# Nanobody substitutions against an HTH hxlR-type domain-containing protein

Target, a bacterial HTH hxlR-type domain-containing protein: MIEPPPEIAATLSVLGGKWKVLILWQLLGRPCRFNELRRAIDGVSQHMLTMHLRELESEGILTRTVFAEVPPRVEYALSEHGKSLGQVMKVLAEWGQLHLARQY

Starting nanobody (VHH), numbered sequentially along the chain: QVQLQESGGGLEQAGDSLRLSCAASGLIDEKSYIGWFRQAPGKEREFVAYISLMFDLTYYTNSVKGRFTISRDNAKNTVYLQMNSLKPEDTAVYYCARADRPPFPLKAGGYDYWGQGTQVTVSS

A model of the two together, with the target as the first chain:
Amino acid sequence: MIEPPPEIAATLSVLGGKWKVLILWQLLGRPCRFNELRRAIDGVSQHMLTMHLRELESEGILTRTVFAEVPPRVEYALSEHGKSLGQVMKVLAEWGQLHLARQY
Amino acid sequence: QVQLQESGGGLEQAGDSLRLSCAASGLIDEKSYIGWFRQAPGKEREFVAYISLMFDLTYYTNSVKGRFTISRDNAKNTVYLQMNSLKPEDTAVYYCARADRPPFPLKAGGYDYWGQGTQVTVSS
């Protein structure tokens, strides 16, 4: 069995799957509350969203901040490390642009 | 509702330069795509260029690549199309358009909001 290079595998563990790339794309734009993410990502369940947010937080990609309000306001945002994914996403988009142009 | 307004069209001679503006009335999301399309008389609307606002990533159709450049001014919610080395074949009504997450940013059918268009005429 051929395994990907460890650097590629690490990247795929963060970006792989249907939901994590969409979560990251939303947070590249601005910090978001849970329900904002759930509404913006069509088809994601509350359970799946919760699981992926916890996973990304545990990997140091995003932060969860609780603002002292009544009721408390909870926001998710990219960490400094998570913000570096912006360039990775741009490279993916550049390649994807070439791919789409073949179909045009 | 987001409204788009093109401006800056006119009559130019071949080899001249012209800059078109696409101003938006309303909030433009950083996830948006802004596309430029053009339509010559008797022809279908054709893709010219687009910009992904999230990535500042641009793409140009082959006939304008190297001559046209997209830029933007975030403070004014305005996207520009700088058109250098104009040719008579560039004569058309130019439209700007906006989409959130277009499945095909190179195709007009993927865009939801359209401006009224601005005429560009290039004489030989």
């Amino acid at each position: 069995m051929i395994e990907p290079p460890p650097e590629i595998a690490a990247t795929l563990s963060v970006l792989g799957g249907k939901w994590k790339v969409l979560i990251l794309w939303q947070l590249l734009g601005r910090p978001c509350r849970f329900n904002e993410l759930r509404r913006a990502i069509d088809g994601v369940s509350q359970h799946m969203l919760t699981m992926h947010l916890r996973e990304l937080e545990s990997e140091g990609i995003l932060t969860r901040t609780v603002f002292a309000e009544v009721p408390p306001r909870v926001e998710y945002a990219l960490s400094e490390h998570g913000k570096s994914l912006g360039q990775v996403m741009k490279v993916l988009a550049e390649w994807g642009q070439l791919h789409l142009a073949r179909q045009y | 509702q987001v409204q788009l307004q093109e401006s800056g069209g006119g009559l130019e001679q071949a080899g001249d330069s012209l800059r078109l503006s696409c101003a938006a009335s309303g909030l433009i999301d950083e996830k948006s795509y802004i596309g430029w399309f053009r339509q010559a008389p008797g022809k279908e609307r054709e893709f010219v260029a687009y910009i992904s606002l999230m990535f500042d990533l641009t793409y140009y159709t082959n006939s304008v690549k190297g001559r046209f450049t997209i830029s933007r001014d975030n403070a004014k919610n305005t996207v520009y199309l700088q058109m250098n080395s104009l040719k008579p074949e560039d004569t058309a009504v130019y439209y700007c358009a906006r989409a959130d997450r277009p499945p095909f940013p190179l195709k007009a059918g993927g865009y939801d909001y359209w401006g009224q268009g601005t005429q560009v005429t290039v004489s030989s």

All structures and effects on binding described here were computed, and none was measured.

## L57T

Binder Leu57, in CDR2, was replaced with threonine. Its contacts were unknown because the starting design, the initial baseline, could not be placed reliably on the target. The variant lost to the baseline on predicted affinity. Its placement was also uncertain, so no contact explained the loss.

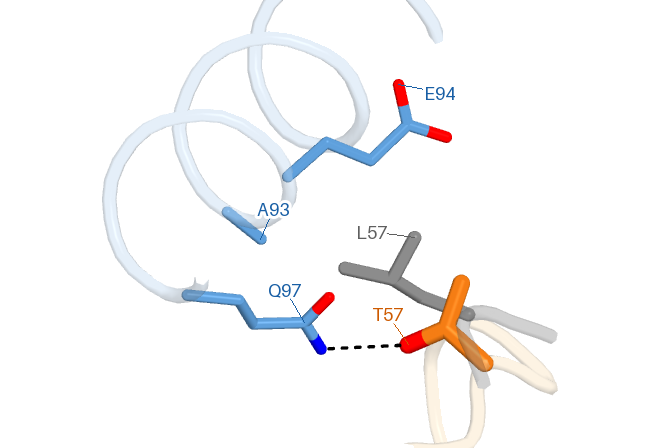
L57T near target Ala93, Glu94 and Gln97, with the old side chain gray, the new one orange and target residues blue. Here and below, any dashes link polar atoms that lie close in one sampled model; the text follows the consensus of the predictions, so the two can differ.

## L57I

The same leucine was exchanged for its isomer, isoleucine. Predicted binding was diminished, and the complex stayed unresolved. Threonine and isoleucine both branch at the β-carbon, so side-chain shape may have mattered as well as hydrophobicity.

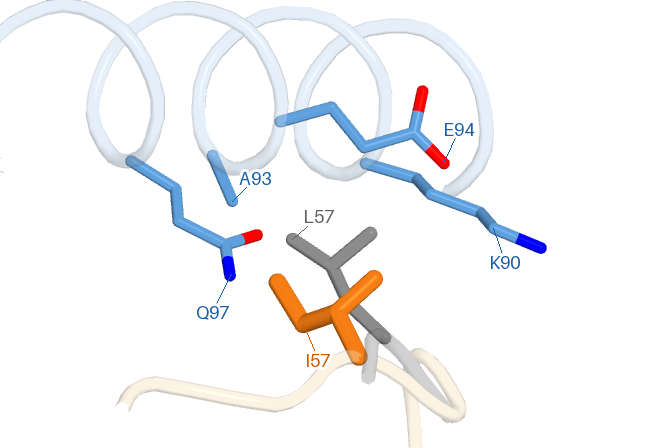
L57I near target Lys90, Ala93, Glu94 and Gln97.

## F55K

Binder Phe55 in CDR2, with no assignable partners, became lysine. The modeling suggested that this loosened binding relative to the baseline. No dependable pose emerged to show the effect of trading an aromatic ring for a positive charge.

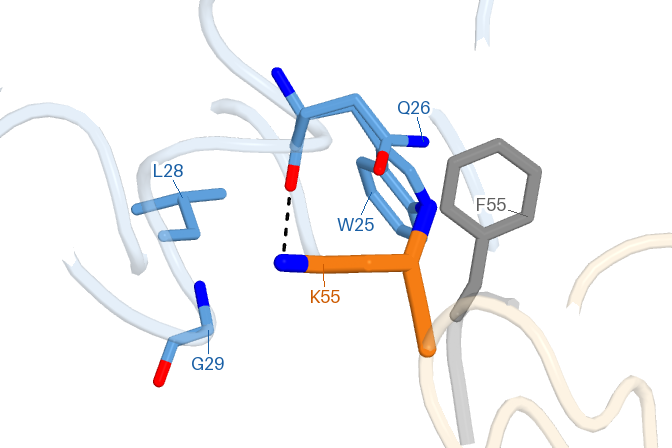
F55K in superposed models, with target Trp25, Gln26, Leu28 and Gly29.

## T58Q+L106W

Binder Thr58 in CDR2 became glutamine and Leu106 in CDR3 became tryptophan; neither had established contacts. With both side chains enlarged, predicted binding worsened. The pose remained uncertain, and the loss could not be assigned to either substitution.

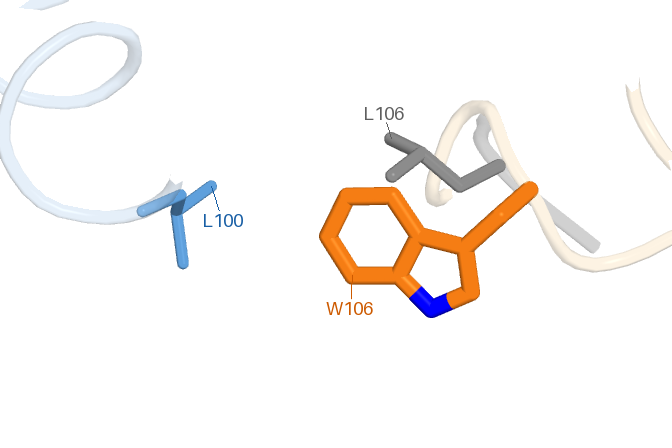
L106W in superposed models, with target Leu100.

## R101F

Phenylalanine replaced binder Arg101, a charged CDR3 residue whose partners were unknown. The variant likely ranked below the baseline as a binder. It too lacked a trustworthy placement, leaving the cause open.

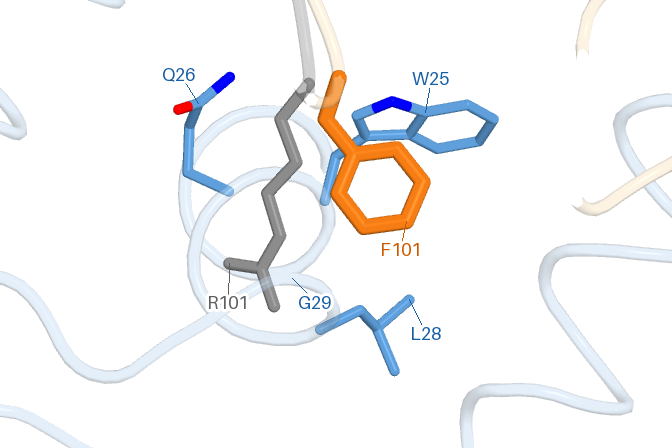
R101F in superposed models, with target Trp25, Gln26, Leu28 and Gly29.

## Y50F

This substitution removed the hydroxyl of binder Tyr50 in CDR2, whose contacts were likewise undefined. Against the baseline, the variant lost on computed affinity. Neither model was firm enough to reveal a lost interaction.

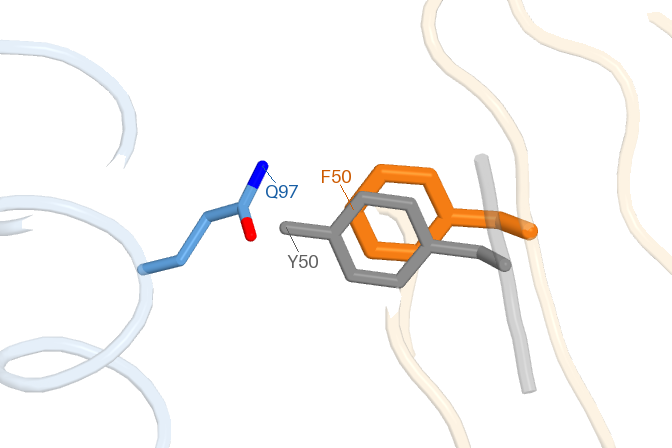
Y50F near target Gln97.

## P105V

Binder Pro105 in CDR3, also without known partners, became valine. Modeled binding was diminished and the pose stayed ambiguous. Proline restricts the backbone, so its removal may have made the loop more flexible.

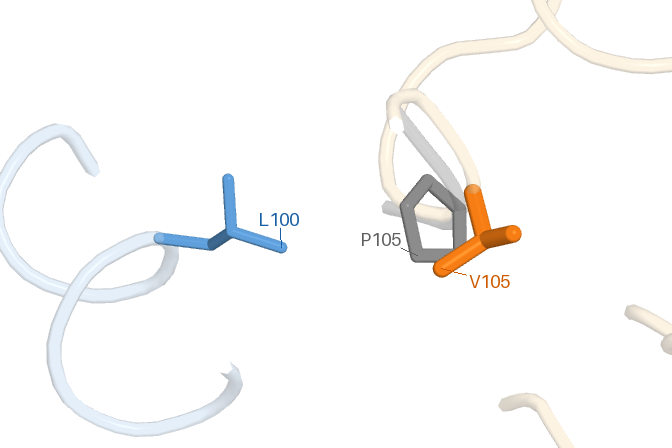
P105V near target Leu100.

## F104N

Binder Phe104 in CDR3, for which no contacts could be assigned, became the smaller, polar asparagine. The modeled complex suggested tighter binding than the baseline. The nanobody now adopted a well-defined pose, with Asn104 resting against target Leu100. That contact alone hardly explained the gain; removing the bulky ring may have let the loop settle. F104N was carried forward into the baseline.

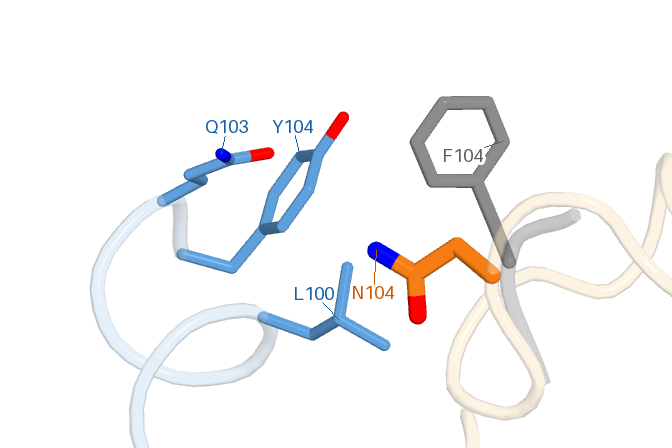
F104N near target Leu100, Gln103 and Tyr104.

## L57F

Phenylalanine replaced binder Leu57, which in the baseline lay against target Ala93, Glu94 and Gln97 along a helix. Predicted binding worsened, and the variant could no longer be placed reliably. A rigid ring probably fitted this surface less well than leucine.

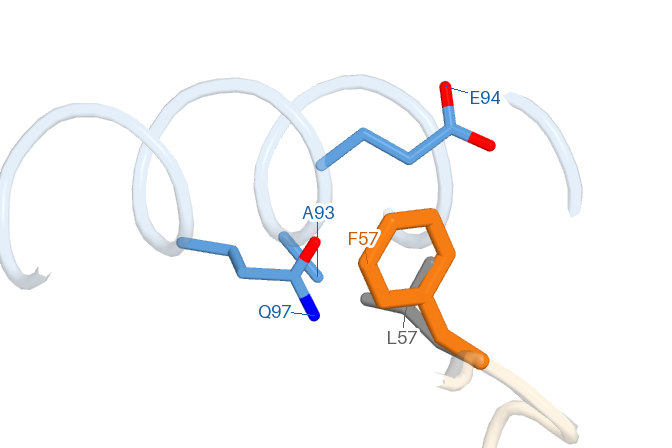
L57F in superposed models, with target Ala93, Glu94 and Gln97.

## L106F

Binder Leu106, which contacted target Ala101, became phenylalanine. With L106F, the nanobody likely ranked above the baseline as a binder. Phe106 reached target Leu100 and Tyr104 as well as Ala101, and binder framework residue Thr61 gained a hydrogen bond to Tyr104. The broader ring probably covered this largely nonpolar patch more fully. L106F joined F104N in the baseline.

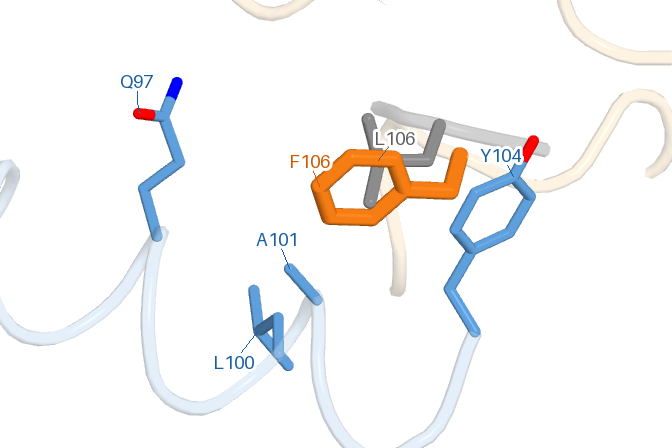
L106F near target Gln97, Leu100, Ala101 and Tyr104.

## G109E

Binder Gly109 in CDR3, which had no persistent contact with the target, became glutamate. The variant roughly tied with the baseline on predicted affinity. Glu109 also stayed clear of the target, which probably explained why the charge was tolerated. The baseline kept glycine.

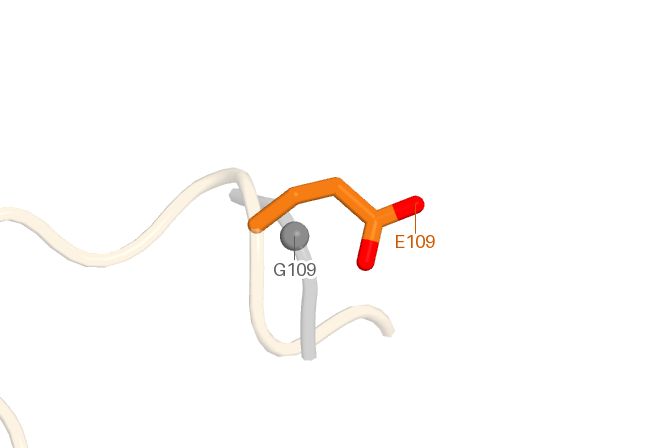
G109E, with no target residue close enough to be drawn.

## F55E

Glutamate replaced binder Phe55, which nestled against target Met89, Lys90 and Ala93. Predicted binding was sharply diminished, and the defined pose was lost. Despite the nearby lysine, the site apparently called for a nonpolar partner, as Met89, Ala93 and the hydrocarbon stem of Lys90 would suggest. The earlier loss with the oppositely charged F55K agreed with this reading.

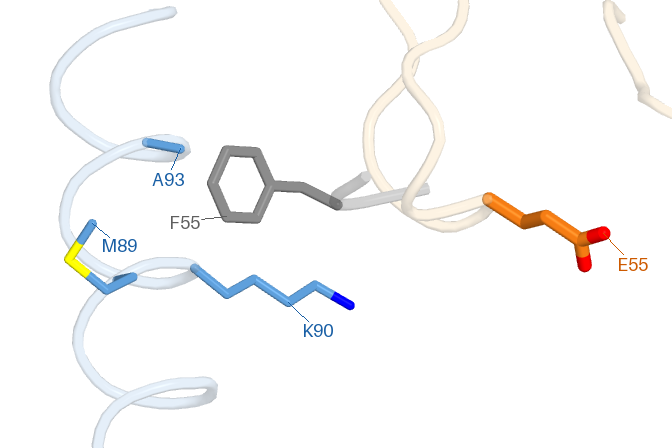
F55E in superposed models, with target Met89, Lys90 and Ala93.

## L57Y

Binder Leu57, still in contact with target Ala93, Glu94 and Gln97, became tyrosine. The modeling indicated much looser binding than the baseline, and no reliable pose remained. With smaller, isomeric and aromatic replacements all faring worse, the site seemed to select for leucine's particular size and branching.

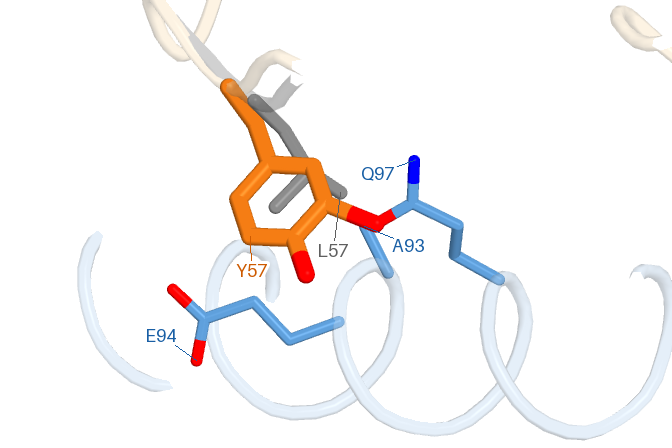
L57Y near target Ala93, Glu94 and Gln97.

## Y50S

Serine replaced binder Tyr50, which lay against target Gln97 and hydrogen-bonded to it. Predicted binding held at about the baseline level.

Ser50 made no lasting contact, and the pose shifted. Binder Phe47 and Thr61 lost their interactions with target Tyr104, and binder Tyr59 left target Ala101. Meanwhile, binder Lys31 gained hydrogen bonds to the backbone of target Gln26 and Leu28, and binder Arg101 formed a salt bridge with target Asp42. These gains may have offset the losses. The baseline kept Tyr50.

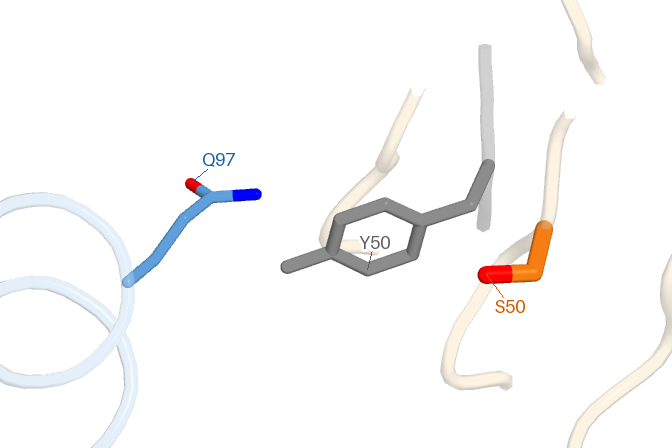
Y50S near target Gln97.

## S52L+R101N

Binder Ser52 in CDR2, which had no consistent target contact, became leucine, while Arg101, which only grazed target Ala40, became asparagine. The variant likely ranked far above the baseline as a binder.

Leu52 brushed target Trp25, Asn101 had no stable partner, and binder Lys31 in CDR1 gained a hydrogen bond to the backbone of target Leu28. These modest changes did not fully explain so large a gain. Leucine may have supported the nonpolar face of CDR2, or removing arginine may have eased the approach, but neither substitution was tested alone. Both entered the baseline.

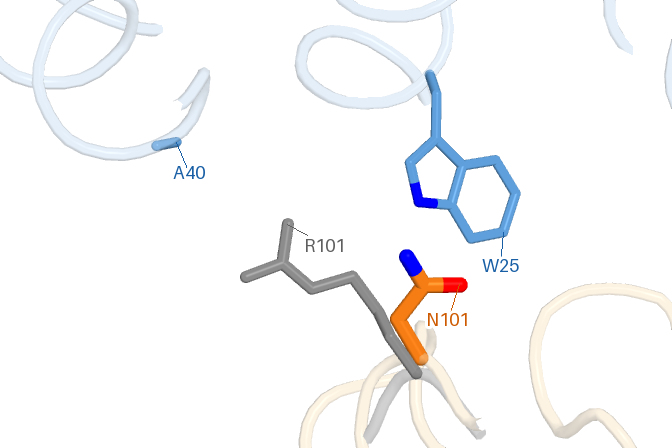
R101N near target Trp25 and Ala40.

## Y50Q+F55Q

Glutamine replaced both binder Tyr50, which contacted and hydrogen-bonded to target Gln97, and binder Phe55, which now touched target Trp25, Met89, Lys90 and Ala93. The variant lost heavily to the baseline on predicted affinity, and its placement became uncertain. Earlier results at these positions made the loss of Phe55 the likelier cause, although the two effects were not separated.

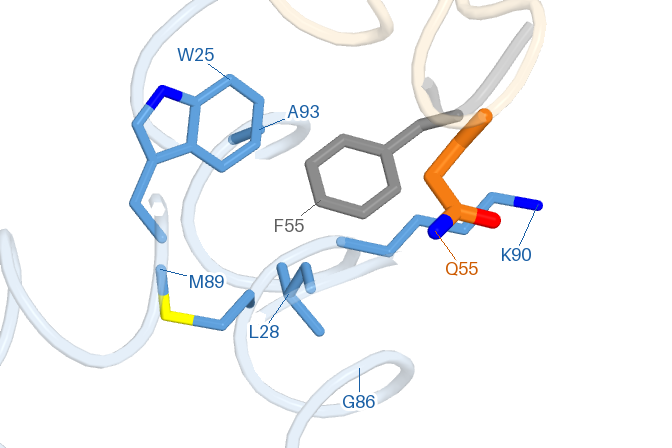
F55Q in superposed models, with target Trp25, Leu28, Gly86, Met89, Lys90 and Ala93.

## F106E

Binder Phe106, which covered target Leu100, Ala101 and Tyr104, became glutamate. Computed binding was greatly diminished. Glu106 kept no regular contact with the target, binder Phe47 separated from target Tyr104, and binder Tyr59 lost both Ala101 and Tyr104. A carboxylate probably suited this nonpolar patch poorly, and the phenyl ring may also have held neighboring contacts together. The baseline kept Phe106.

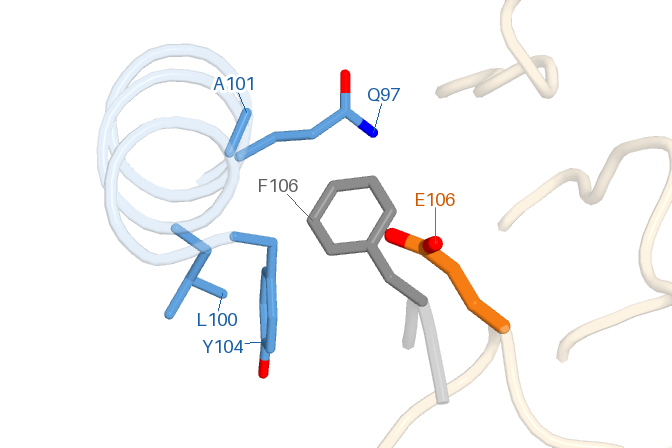
F106E near target Gln97, Leu100, Ala101 and Tyr104.

## Final design and target preferences

The best design combined S52L+R101N+F104N+L106F. It was predicted to bind far better than the starting nanobody, with a confidently modeled interface.

Final sequence: QVQLQESGGGLEQAGDSLRLSCAASGLIDEKSYIGWFRQAPGKEREFVAYILLMFDLTYYTNSVKGRFTISRDNAKNTVYLQMNSLKPEDTAVYYCARADNPPNPFKAGGYDYWGQGTQVTVSS

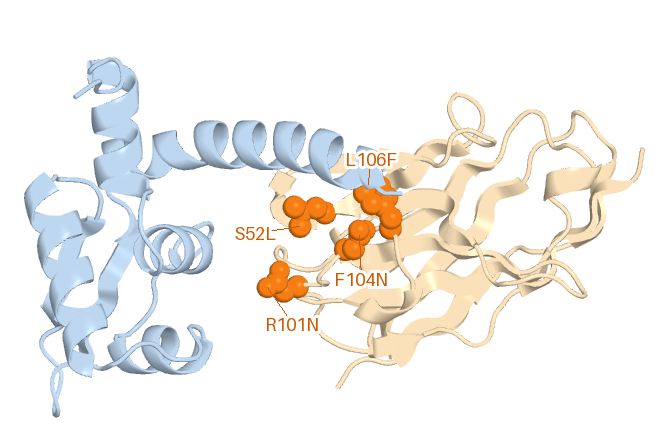
The whole final complex, with the target pale blue, the binder pale orange and side chains differing from the start as orange spheres.

The predictions favored nonpolar side chains at three binder positions: phenylalanine at 55 against target Trp25, Met89, Lys90 and Ala93; leucine at 57 against Ala93, Glu94 and Gln97; and phenylalanine at 106 against Leu100, Ala101 and Tyr104.

Other contacts surrounded these anchors, though most were not probed individually. Binder Met54 lay against target Trp25 and Leu28. Binder Lys31 touched Trp25 and Gln26 and bonded to the Leu28 backbone, despite a like charge nearby on target Arg30. Target Gln97 formed hydrogen bonds with binder Tyr50 and the Thr58 backbone, while target Tyr104 met binder Phe47, Tyr59 and Thr61.

The models also favored asparagine over phenylalanine at binder position 104, and Leu52 with Asn101 as a pair. They tolerated glutamate at 109 and, with a shifted pose, serine at 50. They argued against charge at 55, glutamate at 106, and β-branched or aromatic residues at 57. With less structural support, they also disfavored phenylalanine at 50 or 101 and valine at 105.